Changing a minibinder against a Paenibacillus tail terminator

The target is a tail terminator from Paenibacillus: MSTSILLQTLKSFVEQSVRDTGAGDRPVRVHVGWLPGAEKFPPAKPDEPAQLLPEGLFPFVLLRALEGEDGNEEGSVKVRLHFGTSSTDPFGYADVLNLIEKVRQAVLKKEIIGGMFELQRPLKWKLANTQAYPQWTGEMVTEWTVPSPVRENLVYD

The starting minibinder is: SLRDKMGSPEIVEKAPRPNENGRILLKVRVRTKDGKGEQINKIAVPVELLAEFERKVEIHRNR

Structure prediction before any mutation:
Amino acid sequence: MSTSILLQTLKSFVEQSVRDTGAGDRPVRVHVGWLPGAEKFPPAKPDEPAQLLPEGLFPFVLLRALEGEDGNEEGSVKVRLHFGTSSTDPFGYADVLNLIEKVRQAVLKKEIIGGMFELQRPLKWKLANTQAYPQWTGEMVTEWTVPSPVRENLVYD
Amino acid sequence: SLRDKMGSPEIVEKAPRPNENGRILLKVRVRTKDGKGEQINKIAVPVELLAEFERKVEIHRNR
């Protein structure tokens, strides 16, 4: 349950962080898991440009849990964020970069979200190697410390 | 601002033929406004949008 709670907590935090950010006149939408009607995103090969997506999805942030680990006292979960903006402006690259930077600044400054999920460094981000004009994309990988399950069979009296 | 430091784009390379997805691969150079740095962006443009993209690049260069 910690991963599901983390994803919803991060979704809400990102929504707040980007609520005044937009490309054009549309607000940024934040999704968990998959983009509606675009199950092929992200592309299977990481260095290929994304297929064109429905314009109504843009701008967006998509959160996907990548992997988790449990340690002795706490666990961690890696969450990848995918960012997309759409613009026919040749400077549209700057729009997705601004969106990434907004979220990057927000998570680095907050560090602990939901009172229990702590951002681990380093944080990594990049733009897609090749942009699929007029759609501009990038990604960020975040790692969060999460509470571990308590052992059920504590012995000794 | 993240955007304020970017100068005008310039197409510096254009593939001679579209790829298998009907897109022309371009390399677009963007220099910083102070002229001290540059970046080359790879942009795959659908053939049907290429003329408009080139026109918009030229508009930026004339500003």

Every structure and effect on binding here is a computed prediction, presumably a reasonable guess, and none has been measured.

What does the pair of binder changes p.Arg23Ile/p.Lys56Gln do to the predicted strength of the complex? It weakens it, so the starting design remains the incumbent, our best so far. In the binder's second strand, Arg23 touches target Leu52 and Ala132 and hydrogen-bonds to the backbone of target Tyr133, whereas isoleucine finds no lasting partner. In the binder's helix, Gln56 keeps target Pro90 but loses lysine's hydrogen bond to target Thr88. Either loss could be responsible.

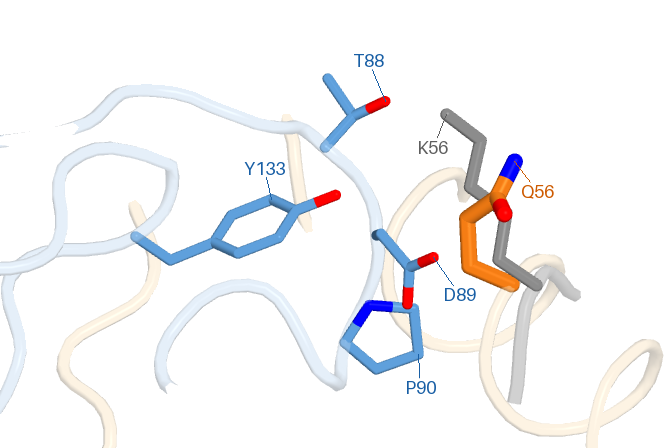
The change p.Lys56Gln, with the old side chain gray, the new one orange, and target Thr88, Asp89, Pro90 and Tyr133 blue. Dashes in these pictures mark polar contacts in a single prediction; the text goes by what most predictions agree on, which may be fewer bonds.

True or false: p.Leu2Phe/p.Arg3Leu/p.Phe53Met strengthens modelled binding. False; it gets weaker. Binder positions 2 and 53 keep their partners. In the binder's opening loop, however, Leu3 trades arginine's salt bridges with target Asp89 and Asp95 for contact with target Ala94. Losing a positive charge beside two carboxylates is a plausible cost, though this step does not isolate it.

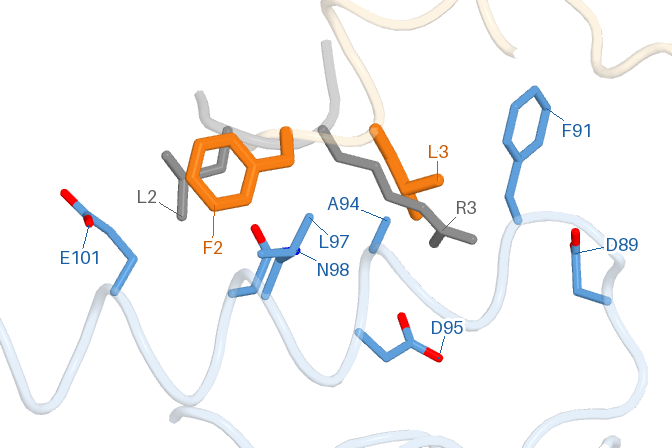
The changes p.Arg3Leu/p.Leu2Phe, with target Asp89, Phe91, Ala94, Asp95 and Leu97.

Is the p.Lys56Arg variant predicted to be the better binder? No, it is comparable, and the incumbent stays. Arginine, also long and positive, reproduces lysine's hydrogen bond to target Thr88 and its packing against target Thr88 and Pro90.

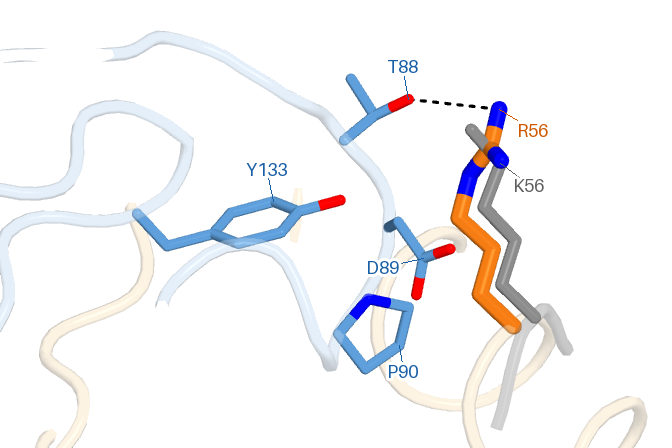
The change p.Lys56Arg, with target Thr88, Asp89, Pro90 and Tyr133.

Can you tell me whether p.Leu25His/p.Val45Lys improves the expected affinity? No, it drops sharply. In the incumbent, Leu25 grazes target Thr130, and Val45, in the third strand, rests against target Tyr133. The variant cannot be placed reliably, so its contacts are unknown. A long, charged lysine may fit poorly where valine sits, but the histidine could also contribute.

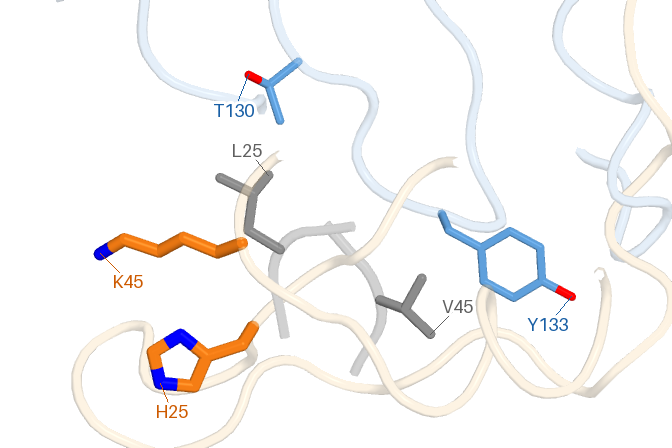
The changes p.Val45Lys/p.Leu25His laid onto the earlier design's pose, with target Thr130 and Tyr133.

How would p.Pro9Ala alter the interaction? It is predicted to strengthen it, and this variant becomes the incumbent. Both residues, in the binder's first strand, touch target Phe91. Elsewhere, binder Arg3 gains a hydrogen bond to target Ser87, while binder His60 loses one to target Asp89. That exchange does not clearly explain the gain; perhaps the strand settles better without proline's rigid ring.

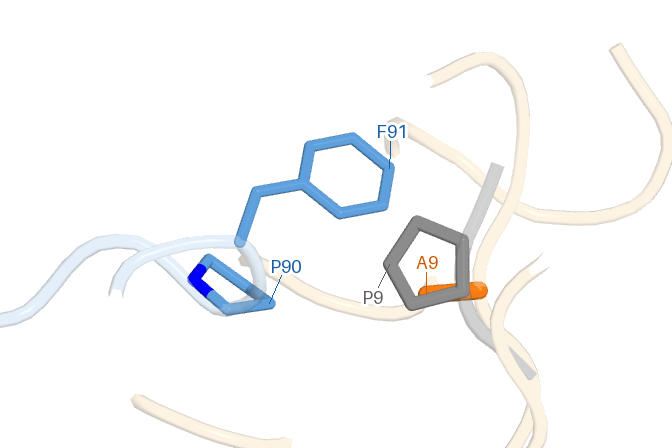
The change p.Pro9Ala, with target Pro90 and Phe91.

What does p.Leu2Tyr/p.Met6Glu/p.Val30Phe do to the modelled complex? It strengthens it, and all three changes are carried forward. Binder Tyr2 keeps leucine's contacts with target Ala94 and Leu97 and adds target Asn98, which also hydrogen-bonds to the tyrosine's backbone and to binder Ser1. Binder Glu6 retains target Phe91 but gives up Tyr93. In the binder's second strand, Phe30 reaches target Pro90 as well as valine's partners, Phe91 and Tyr93. The larger rings may cover the target more fully, but no single change can take the credit.

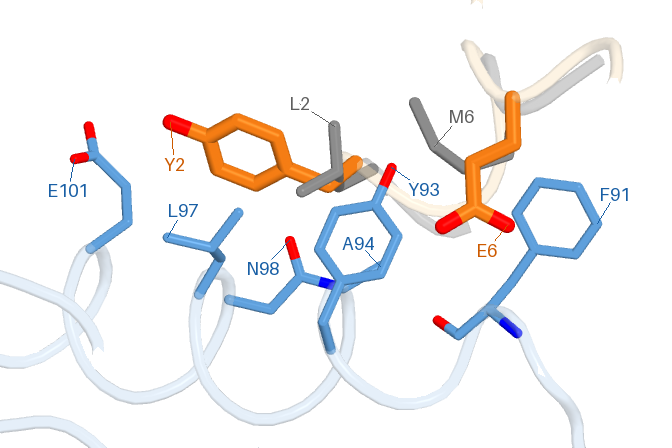
The changes p.Leu2Tyr/p.Met6Glu, with target Phe91, Tyr93, Ala94, Leu97 and Asn98.

True or false: p.Ala9Glu/p.Phe53Asn strengthens predicted binding. False; it becomes far weaker, and no trustworthy arrangement of the complex emerges. The incumbent's Ala9 touches target Phe91, and its helix lays Phe53 against target Pro90 and Tyr133. Polar replacements probably suit these rings poorly, though we have no new contacts to check.

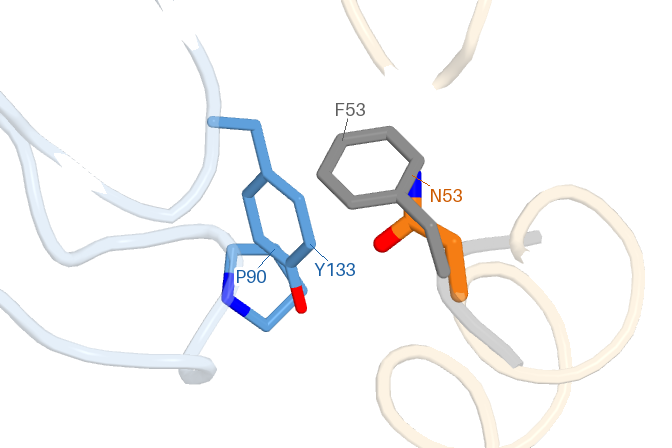
The change p.Phe53Asn laid onto the earlier design's pose, with target Pro90 and Tyr133.

Is p.Asn41Leu/p.His60Ile predicted to give the better binder? Yes, and it gives us a new incumbent. In the binder's third strand, Asn41 only brushes target Tyr93 and Leu127, while leucine sits against both. In the binder's helix, Ile60 adds target Pro90 to histidine's contact with target Phe91. Binder Ala9 loses touch with that phenylalanine, but the added nonpolar packing seems to outweigh this.

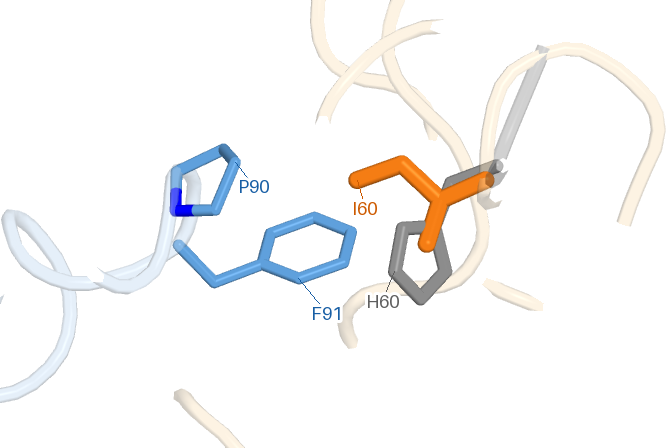
The change p.His60Ile, with target Pro90 and Phe91.

Would you tell me whether p.Tyr2Ala improves the computed affinity? No, it drops. Alanine keeps none of tyrosine's contacts with target Ala94, Leu97 and Asn98. Its neighbours suffer too: binder Ser1 and Arg3 lose their hydrogen bonds to target Asn98 and Ser87, respectively. This suggests that the large side chain steadies the whole opening loop.

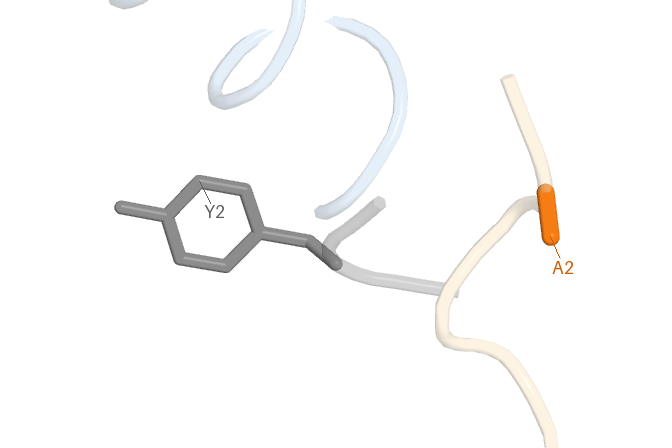
The change p.Tyr2Ala, with the old binder laid onto the new pose and no target residue near enough to draw.

How would p.Tyr2Ser/p.Ile43Asp/p.Ala44Gln affect the interaction? It is expected to weaken it greatly. Binder Ser2, like alanine, has no stable contact. In the binder's third strand, Asp43 keeps target Trp136 but loses Tyr133, and its charge is probably unwelcome beside aromatic rings. Binder Gln44 preserves the backbone pairing with target Gln131 and Tyr133 and adds contacts with target Thr130 and Ala50, apparently without making up the difference.

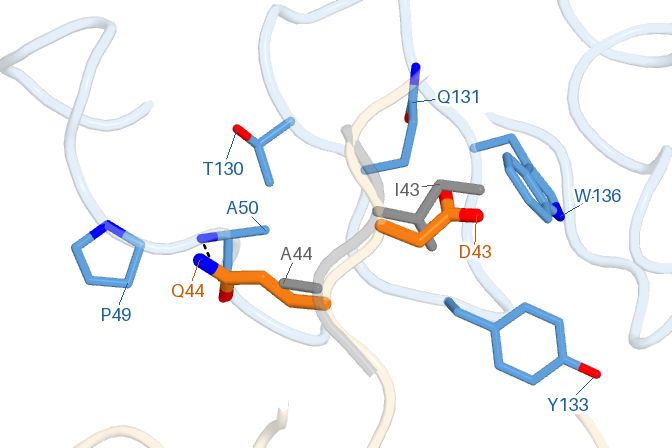
The changes p.Ala44Gln/p.Ile43Asp, with target Pro49, Ala50, Thr130, Gln131, Tyr133 and Trp136.

What does p.Arg23Pro/p.Leu25Tyr/p.Gln39Val do to the predicted strength of the complex? It weakens it. Where their predecessors hardly reach the target, binder Tyr25 meets target Pro49 and Thr130, and binder Val39 meets target Tyr93. But binder Pro23 loses the hydrogen bond that arginine now makes to the backbone of target Ala50, and the opening loop loses hydrogen bonds too. Proline, lacking an amide hydrogen, may also disturb the strand.

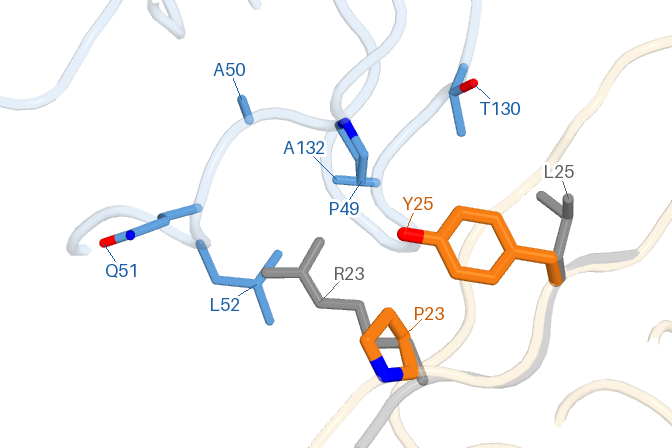
The changes p.Arg23Pro/p.Leu25Tyr, with target Pro49, Ala50, Leu52 and Thr130.

True or false: p.Val45Phe strengthens modelled binding. False; it gets much weaker. Phenylalanine still touches target Tyr133, but binder Pro46 loses that partner, binder Phe30 parts from target Pro90, and binder Arg3 loses its bond to target Ser87. Despite some new contacts elsewhere, the bulky ring seems to shift the binder out of a close fit.

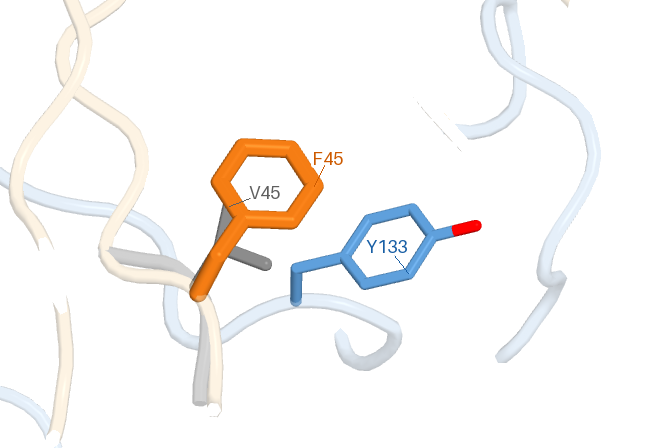
The change p.Val45Phe, with target Tyr133.

Is the p.Arg23Glu/p.Lys42Gly/p.Ile43Thr variant predicted to bind better? No, far worse. Binder Glu23 loses the bond to target Ala50. Binder Gly42 pairs with the backbone of target Asn129 and Gln131 but lacks lysine's contact with target Thr130. Binder Thr43 merely skims the surface, where isoleucine nestles against target Tyr133 and Trp136. Backbone pairing alone appears insufficient.

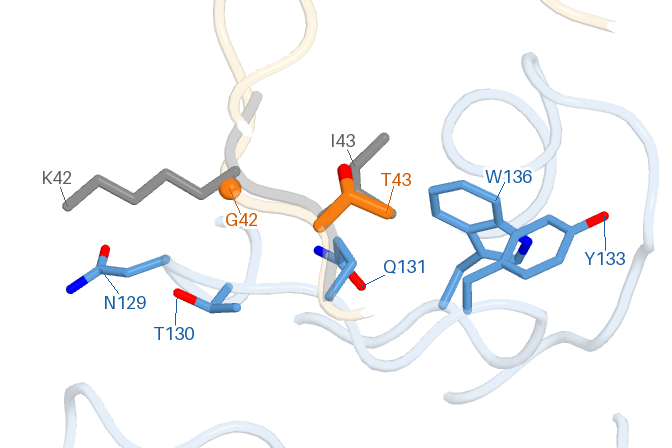
The changes p.Lys42Gly/p.Ile43Thr, with target Asn129, Thr130, Gln131, Tyr133 and Trp136.

Can anyone say whether p.Tyr2Leu/p.Lys42Pro/p.Lys56Arg improves the expected affinity? No, it falls. Binder Leu2 touches target Tyr93 in place of tyrosine's partners, and the bonds to target Asn98 disappear. Binder Pro42 keeps lysine's contacts, while binder Arg56 touches target Thr88 without hydrogen-bonding to it. That arginine was harmless alone earlier, so either the other changes carry the cost or its effect depends on context.

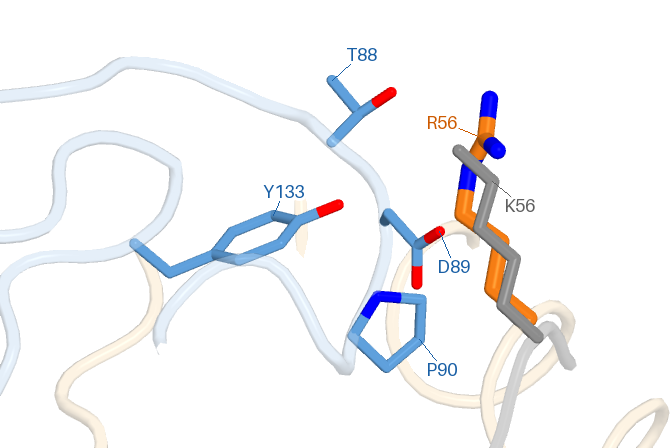
The change p.Lys56Arg, with target Thr88, Asp89, Pro90 and Tyr133.

How would p.Ser8Glu alter the interaction? It is predicted to weaken it. Both residues, in the binder's first strand, scarcely reach target Phe91, and binder Ala9 even regains contact with that ring. The contacts do not explain this result.

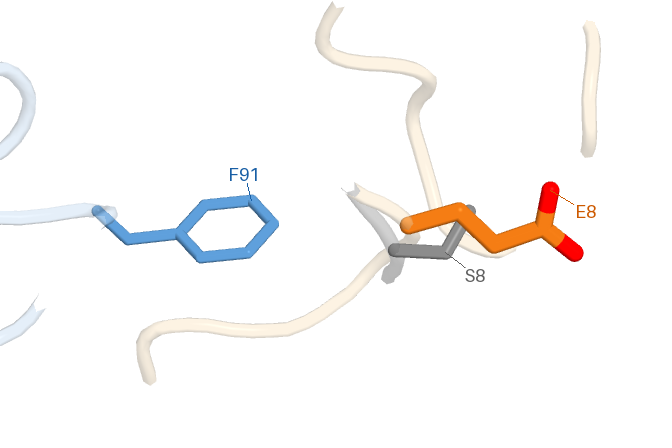
The change p.Ser8Glu, with target Phe91.

What does p.Arg23Tyr/p.Ala44Trp/p.Arg63Phe do to the modelled complex? It weakens it severely. Binder Tyr23 bonds to the target backbone at Leu52 instead of Ala50, and binder Trp44 adds a bond to the backbone of target Asp47. Meanwhile, binder Phe63 loses arginine's faint contact with target Phe91, and the opening loop lets go of target Asn98. Added bulk at one edge may dislodge another.

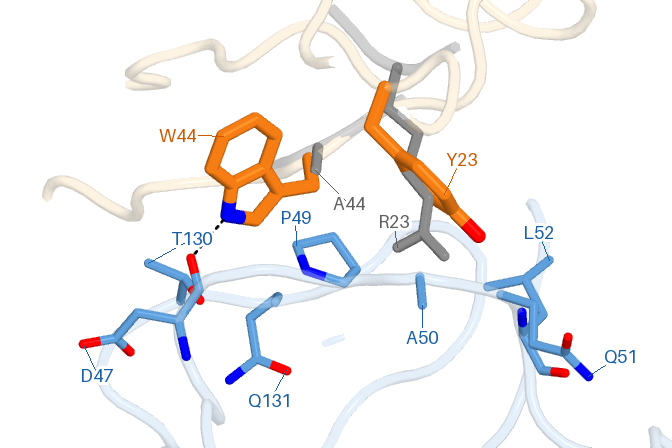
The changes p.Ala44Trp/p.Arg23Tyr, with target Asp47, Pro49, Ala50, Leu52, Thr130 and Gln131.

True or false: p.Phe30Leu strengthens predicted binding. False; it gets weaker. Leucine keeps target Phe91 and Tyr93 but falls short of Pro90. This isolated change suggests that phenylalanine's reach matters, beyond simply being nonpolar.

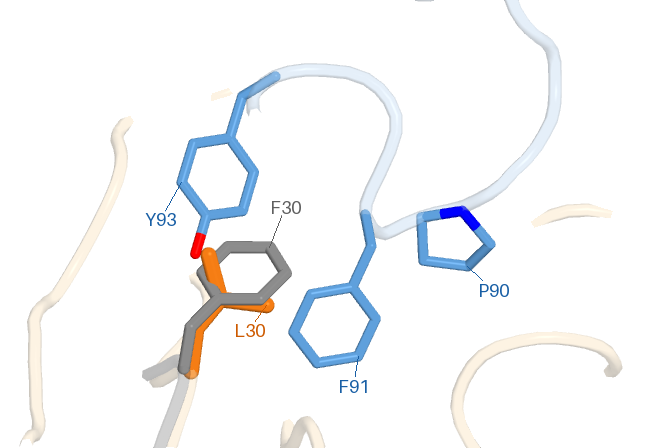
The change p.Phe30Leu, with target Pro90, Phe91 and Tyr93.

The best design overall is therefore the incumbent carrying p.Leu2Tyr/p.Met6Glu/p.Pro9Ala/p.Val30Phe/p.Asn41Leu/p.His60Ile, predicted to be a far better binder than the start, with a confidently modelled interface.

Its sequence is: SYRDKEGSAEIVEKAPRPNENGRILLKVRFRTKDGKGEQILKIAVPVELLAEFERKVEIIRNR

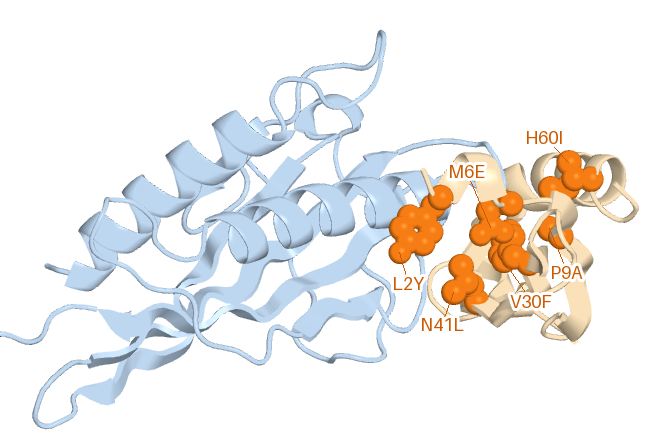
The whole final complex, with the target pale blue, the binder pale orange, and side chains that differ from the start as orange spheres.

What, then, does this target want? The predictions favor nonpolar cover for target Pro90, Phe91 and Tyr93, supplied by binder Phe30, Leu41, Phe53, Val57 and Ile60. They favor a strand whose positions 42 and 44 pair with the backbone of target Gln131 and Tyr133, with binder Ile43 against target Tyr133 and Trp136 and a compact valine at binder position 45. Around this core, they favor binder Tyr2 against target Ala94, Leu97 and Asn98, a positive binder Arg3 beside target Asp89 and Asp95, and long hydrogen-bond donors at binder positions 23 and 56.

They disfavor shrinking binder Tyr2 or Phe30, a bulky ring at position 45, and glutamate at position 8. Less certainly, since these changes came with others, they disfavor polar side chains at binder positions 43, 45 and 53.